# Shaping a Minibinder Against a MarR Family Regulator

The starting design is a 73-residue minibinder that lays two helices against a mostly helical site on its target, a DNA-binding MarR family transcriptional regulator from Actinoplanes.

Target sequence: MTTEQREAEEPRWLDKEETATWLAMIKMITRLPAALDADLQHNSGLSFFEYQVLAGLSMQPDRRRRMSDLAEFSACSLSRLSHTARRLESKGWLYREPDPTDGRYTLAVLTDAGWDKVVATAPGHVAGVRRLLIDALTPTQYKQLRQISERVNDAIGNEPCAGHAKPTVC

Starting design: GEQLRQNLAYALEDYERQVEDAAGNLQLFLSSLKPGDKEAAEEAYDFFSKHFELLEKHYIERVERIIEADRNQ

Modelled complex:
């Protein structure tokens, strides 16, 4: 390829305004989880990730879910989830057992004490979400945020070959 | 004892994960920059440097609470 061809094939770099917008988004997605985690740890002694695990189980009709499904839902490795589950188990908030329908899988089961912990923690967490995000926005900004989020999620879900680096089958 | 050690290990792991996530977000931003864009890179480094300090502060506070709770047992 000639130098001119390489220059013609350069990506559309973000301009100054696009870069500023992208950085603002990156700052927000970096700071918001950290702030919620700090609140949860201060108010309830739970990390944000620990609360997500317990709350996720509390939303299941039978308060149980496969560890592999929890890891997928939480966008984390099974190893990270297993380590966290061990801590929550030591507190008596969940236990793990083999899935009776398929022993290759492990179920996490929320205990009554774990349920009580979720119920006790949820109001403060919601107050944090309101203070840091929901109530900081005007009604118009709130609706726009949902629309923006939905459009980005649609773009992600509509990618024909997400992660195009799949083996050269095609 | 053993409970104290476990609680401290979990706190360290959570801290390390938060640092890793933040560093990943920094790289996500930097990887989108045109090579040589020093001004945007410096702004990002300044923000993330302060954020890493905040993460460390919260980690130390968590460790202090764990130690204090253990002494009350």

The binder's Leu28, Phe29, Phe47 and Phe48 cover a stretch of target helix running from Thr19 to Arg31. Its connecting loop rests on target Trp13, and the early part of its first helix faces target Arg80, His83 and Arg87. Below, residues belong to the binder unless assigned to the target. Every structure and binding outcome here is computed, and none is measured.

## Design 1: Ala22→Asp, Phe29→Tyr, Glu43→Gly, His51→Arg

The model estimates that these mutations diminish binding, so the starting design remains the running best. The variant has no reliable pose. Previously, Phe29 lay against target Thr19, Trp22, Leu23 and Ile26, Glu43 formed a salt bridge with target Lys27, and His51 touched target Thr30, which Ala22 grazed. A hydroxyl in a nonpolar patch or a missing salt bridge could each be costly, but their effects cannot be separated.

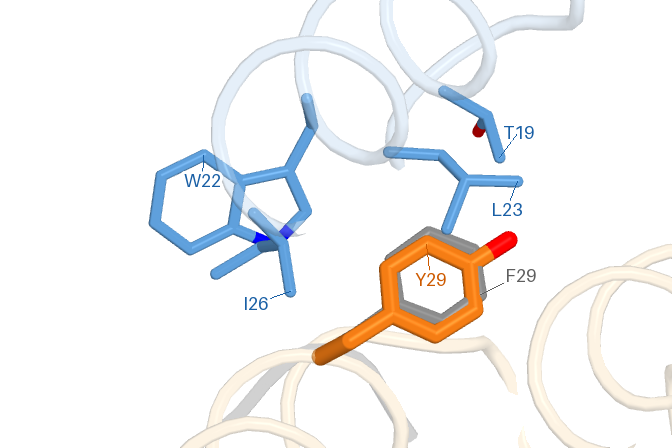
Phe29→Tyr beside target Thr19, Trp22, Leu23 and Ile26, with the old side chain in gray, the new in orange and target residues in blue. In every panel, a dashed line is a polar contact in that particular model; the discussion ignores those that don't recur across predictions.

## Design 2: Gln18→Leu

In a word, the prediction is better, and Leu18 enters the running best. This first-helix position trades a hydrogen bond with target Asp37 for packing against target Ala34, whose methyl group plausibly suits a nonpolar neighbor. Nearby, Glu13 gains a salt bridge with target Arg87 and Asp14 a hydrogen bond with target Gln41. Together these gains appear to outweigh some lost packing along the second helix.

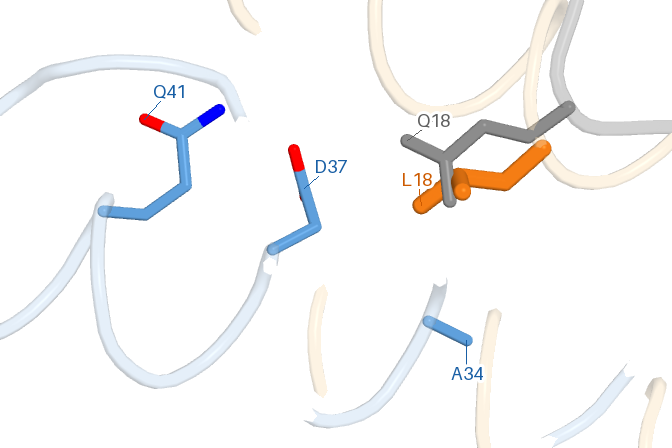
Gln18→Leu with target Ala34, Asp37 and Gln41.

## Design 3: Tyr10→Trp, Glu16→Gln

This variant is predicted to bind more tightly than the running best, and both mutations are kept. Trp10 lies against target Arg87 and Lys91, as tyrosine did, but gives up a hydrogen bond to target Ser90. Its broader ring may cover those long side chains better. Position 16 has no stable target contact in either form, although removing its charge could also contribute.

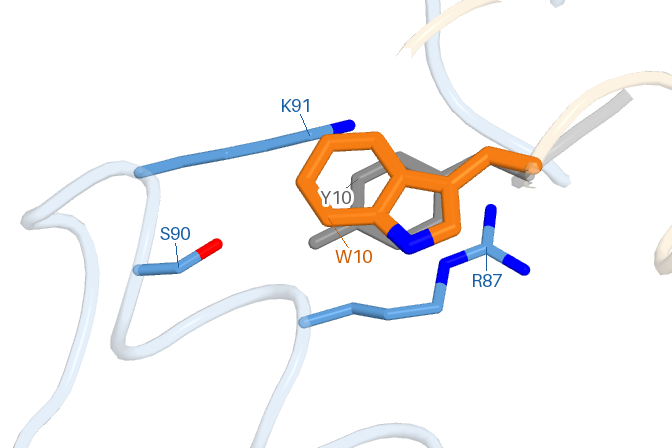
Tyr10→Trp with target Arg87, Ser90 and Lys91.

## Design 4: Asp14→Glu, Glu39→Gln

The computed effect is strongly unfavorable, and the pair is discarded. Asp14 hydrogen-bonded to target Gln41 and paired with target Arg87. Glu14 keeps the salt bridge but loses the hydrogen bond, and its longer reach brings negative charge near target Asp37 and Glu50. Repulsion is a likely explanation, though position 39 also changes, losing a faint contact with target Lys16.

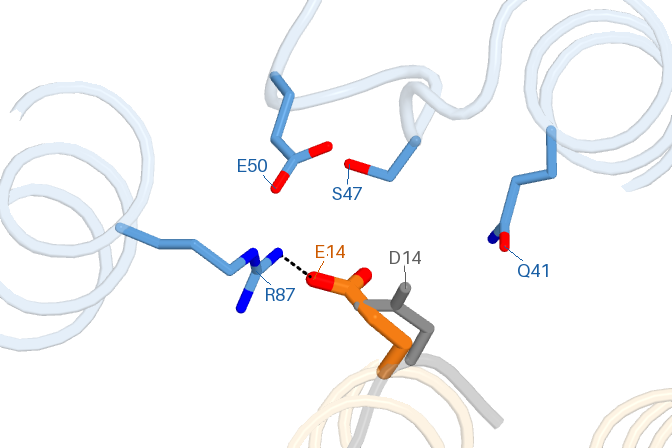
Asp14→Glu with target Gln41, Ser47, Glu50 and Arg87.

## Design 5: Phe48→Gln

In the running best, this mutation appears highly unfavorable to predicted binding, so Phe48 stays. From the second helix, its ring packed against target Ile26 and Thr30, whereas glutamine finds no steady partner. Leu28 also loses touch with target Trp22. Since this is the only mutation, it offers good evidence that the patch favors a large hydrophobic side chain here.

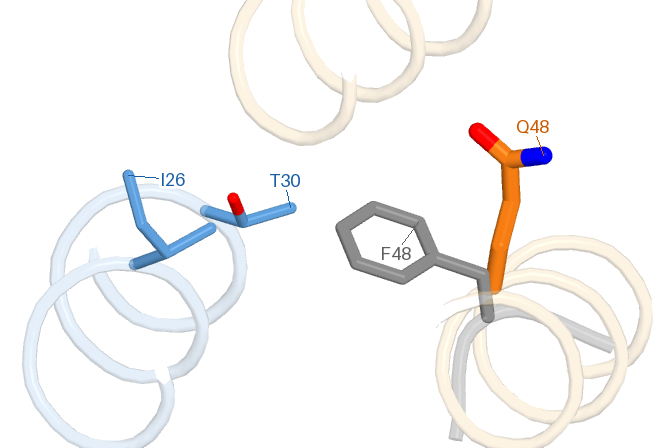
Phe48→Gln with target Ile26 and Thr30.

## Design 6: Trp10→Asn, Tyr15→Phe, Leu28→Ala, Lys34→Pro

The model estimates essentially unchanged binding, and the running best stands. Asn10 retains contact with target Arg87 but not Lys91, and Ala28 only brushes target Trp22 and Ile26, which leucine packed against. Pro34 takes over the loop's contact with target Trp13, while position 15 stays clear of the target. Neither Trp10 nor Leu28 seems indispensable, though gains and losses may cancel.

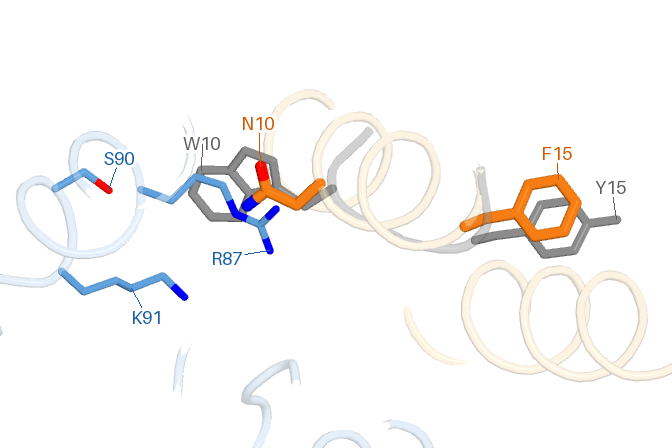
Trp10→Asn and Tyr15→Phe with target Arg87, Ser90 and Lys91.

## Design 7: Arg17→Gln, Phe47→Val

The forecast for this pair is worse, and it is set aside. Gln17 still touches target Arg80 and removes a meeting of positive charges, which ought to help. However, Val47 reaches only target Lys27, where phenylalanine also covered target Arg31, and Glu43 loses its salt bridge to that lysine. Shrinking position 47 is the likelier cause, though it is not tested alone.

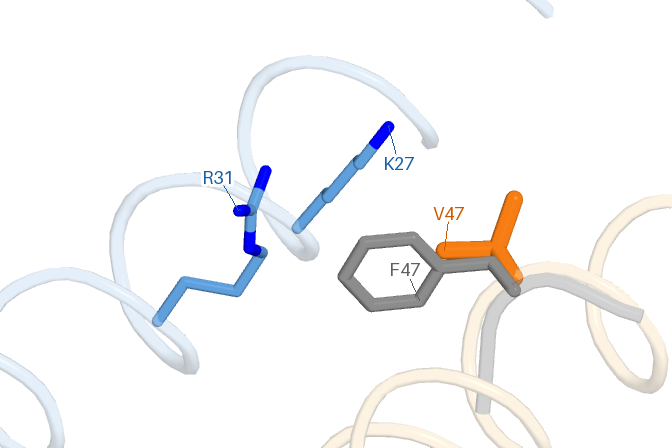
Phe47→Val with target Lys27 and Arg31.

## Design 8: Arg17→Gln, Phe29→His

This variant is expected to bind far less tightly than the running best and is dropped. Gln17 again touches target Arg80 without arginine's repulsion. His29 preserves contact with target Trp22, Leu23 and Ile26 but loses Thr19. A smaller, more polar ring probably suits this greasy surface poorly, although a cost from Gln17 cannot be excluded.

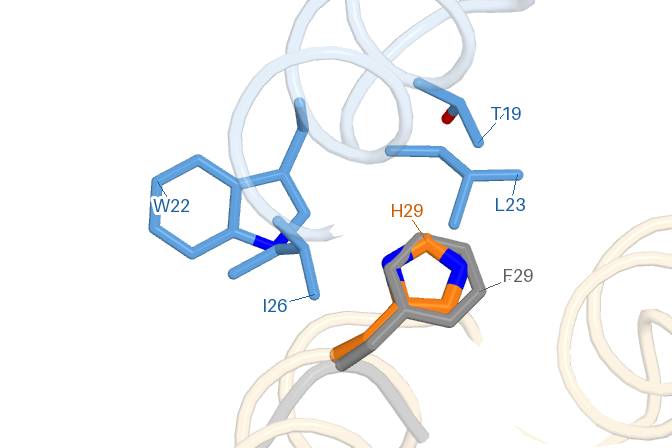
Phe29→His with target Thr19, Trp22, Leu23 and Ile26.

## Design 9: Asn25→Gln, Arg62→Asn

The modelled effect on binding is unfavorable, so neither mutation is retained. Midway along the first helix, Asn25 hydrogen-bonded to target Thr30, while the longer Gln25 instead leans on target Ile29. Asn62 preserves arginine's hydrogen bond and packing with target Gln41 and removes a positive charge near target Arg87. That exchange looks harmless, which points tentatively to the lost bond at position 25.

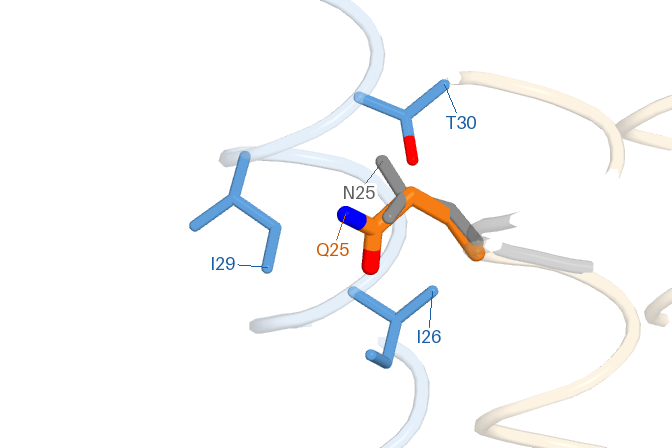
Asn25→Gln with target Ile26, Ile29 and Thr30.

## Design 10: Asp14→Glu, Leu28→Ile, Glu39→Ser, Ala44→Glu

These mutations seem very damaging to predicted binding and are not adopted. No dependable pose emerges, so only the old contacts offer clues. Glu14 may again disturb the link to target Gln41, and Ile28 reshapes a side chain that lay on target Trp22 and Ile26. Glu44 adds charge where alanine skimmed target Leu23, while Ser39 replaces a marginal contact residue.

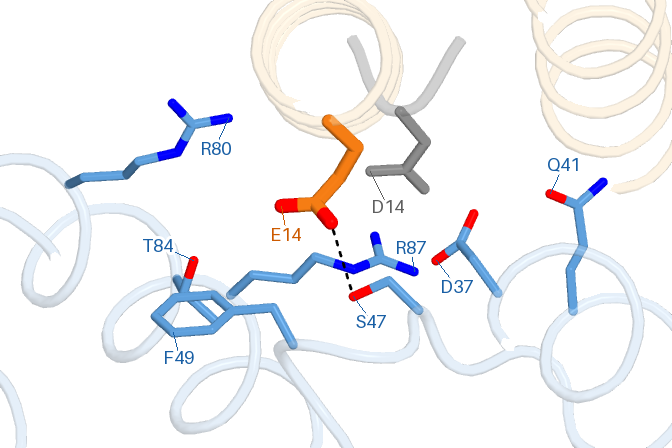
Asp14→Glu with surrounding target residues, including Asp37, Gln41 and Arg87.

## Design 11: Trp10→His, Phe47→Ile, Phe48→Asp, Leu55→Tyr

The model estimates sharply diminished binding, leaving the running best in place. The complex cannot be placed with confidence. Asp48 puts a charge where phenylalanine covered target Ile26 and Thr30, a suspect change given Design 5. Yet the rings lying on target Lys27 and Arg31 (Phe47) and on target Arg87 and Lys91 (Trp10) are also replaced, and Tyr55 adds bulk near target Ala34.

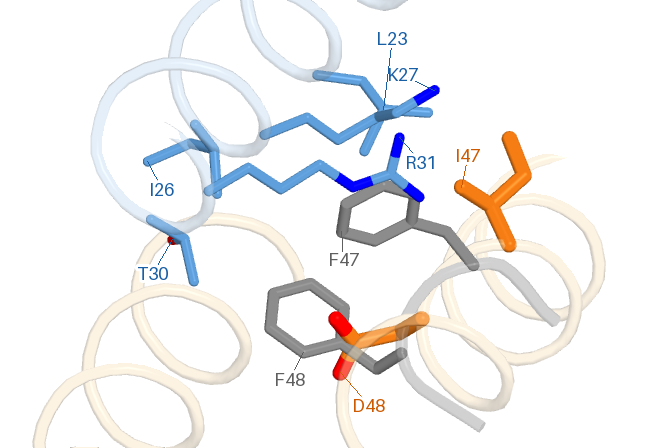
Phe47→Ile and Phe48→Asp with target Leu23, Ile26, Lys27, Thr30 and Arg31.

## Design 12: Glu13→Arg

Put briefly, the prediction is much worse, and Glu13 is retained. Glutamate hydrogen-bonded to target His83 and formed a salt bridge with target Arg87. Arginine still bonds to the histidine, and even packs against it, but cannot pair with another arginine. This lone charge reversal suggests that the target's basic patch needs an acidic partner here.

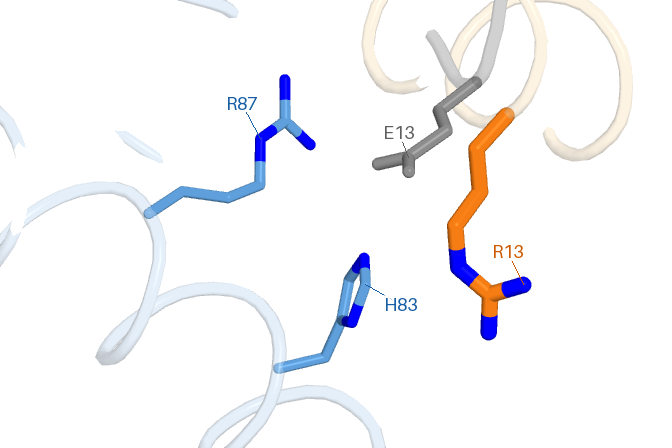
Glu13→Arg with target His83 and Arg87.

## Design 13: His58→Arg

This variant is predicted to bind about as tightly as the running best, which keeps His58. Both side chains rest on target Ala38 from the second helix, and no other contact changes. The position apparently tolerates a different shape and charge, perhaps because either residue can supply this modest packing.

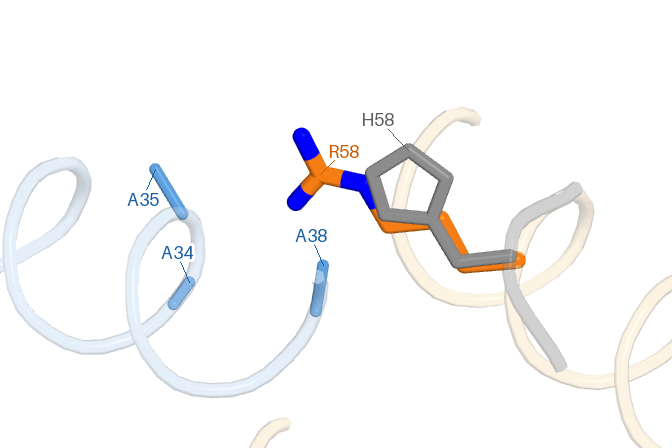
His58→Arg with target Ala34, Ala35 and Ala38.

## Design 14: Trp10→Asp, Lys34→Phe, Ala44→Leu, Leu55→Phe

The computed effect is severely unfavorable, and the set is rejected. Without a trustworthy pose, the cause stays uncertain. Asp10 removes the ring from target Arg87 and Lys91, although a small residue was tolerated there in Design 6. Phe34 alters the loop beside target Trp13. Leu44 and Phe55 enlarge residues that just reached target Leu23 and Ala34, respectively, and may crowd the interface.

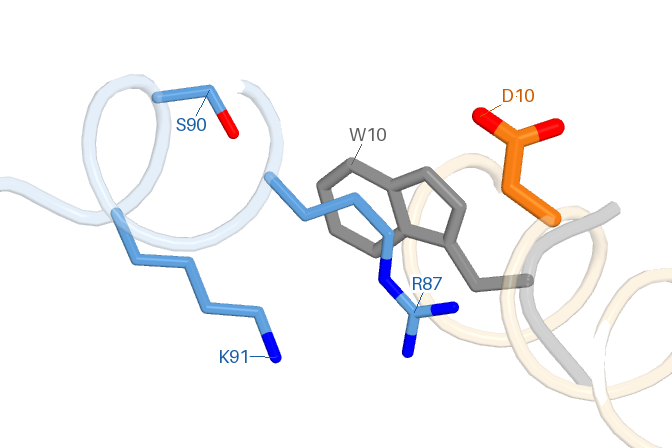
Trp10→Asp, with the variant overlaid on the earlier design's pose, beside target Arg87, Ser90 and Lys91.

## Design 15: Asp14→Thr, Ala44→Gln

Placed in the running best, this pair appears very harmful to predicted binding and goes no further. The model settles on no convincing arrangement. Threonine cannot reproduce Asp14's salt bridge with target Arg87 and may also miss target Gln41. Gln44 introduces a larger, polar group near target Leu23. Both positions have changed in other poorly faring designs, so either could be responsible.

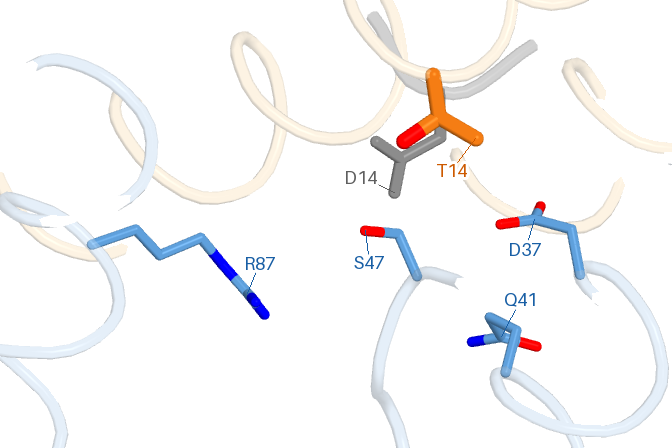
Asp14→Thr with target Asp37, Gln41, Ser47 and Arg87.

## Design 16: Arg17→Tyr, Asp37→Asn, Ala41→Val, His58→Arg

The model estimates that these mutations boost binding, and all join the running best. Tyr17 keeps the packing against target Arg80 while replacing a repelling charge with an aromatic ring, a good partner for arginine. Asn37 in the loop now grazes target Thr19, Val41 makes no lasting target contact, and Arg58 rests on target Ala38, as in Design 13. Elsewhere, Asn25 and Phe47 gain packing, while Arg62 lets go of target Gln41. Tyr17 is a plausible source of the gain, but its contribution is not isolated.

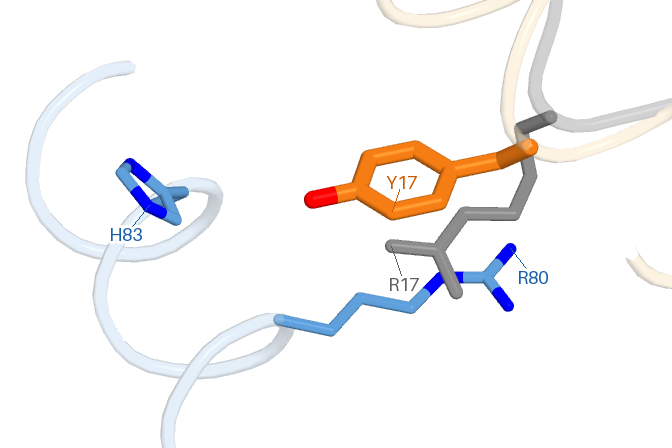
Arg17→Tyr with target Arg80 and His83.

## What the predictions favor

Design 16 is the best overall, with a confidently modelled interface and far better predicted binding than the start. It carries Tyr10→Trp, Glu16→Gln, Arg17→Tyr, Gln18→Leu, Asp37→Asn, Ala41→Val and His58→Arg.

Final design: GEQLRQNLAWALEDYQYLVEDAAGNLQLFLSSLKPGNKEAVEEAYDFFSKHFELLEKRYIERVERIIEADRNQ

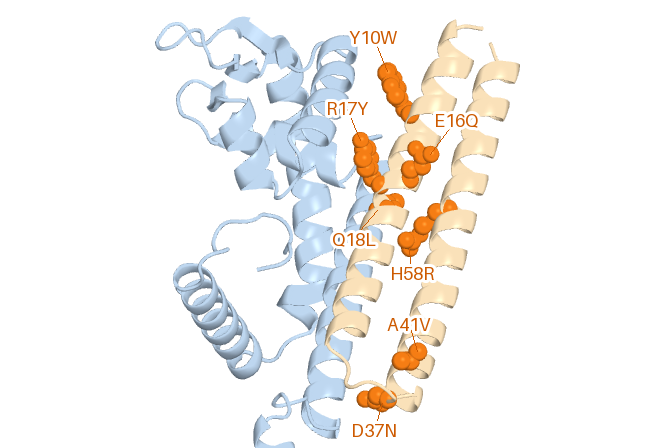
The whole final complex, with the target in pale blue, the binder in pale orange and side chains that differ from the start as orange spheres.

Along the target helix bearing Trp22, Leu23, Ile26 and Thr30, the predictions favor large hydrophobic rings, most clearly Phe48 and probably Phe29, with Phe47 spanning target Lys27 and Arg31. Asn25 supplies a hydrogen bond to target Thr30, and Glu43 a salt bridge to target Lys27. Near target Ala34 and Asp37, position 18 does better with leucine than glutamine.

At the target's basic patch, the predictions favor acids and aromatics. Glu13 and the short Asp14 pair with target Arg87, Asp21 pairs with target Arg80, and Trp10 and Tyr17 lie against basic side chains. Position 58 accepts histidine or arginine, and positions 10, 28 and 34 show some latitude.

The clearest things to avoid are a positive charge at 13 and a polar residue at 48. Evidence from combined mutations also argues against replacing Asp14, making 29 more polar, lengthening 25, shrinking 47, or adding bulk at 44 and 55.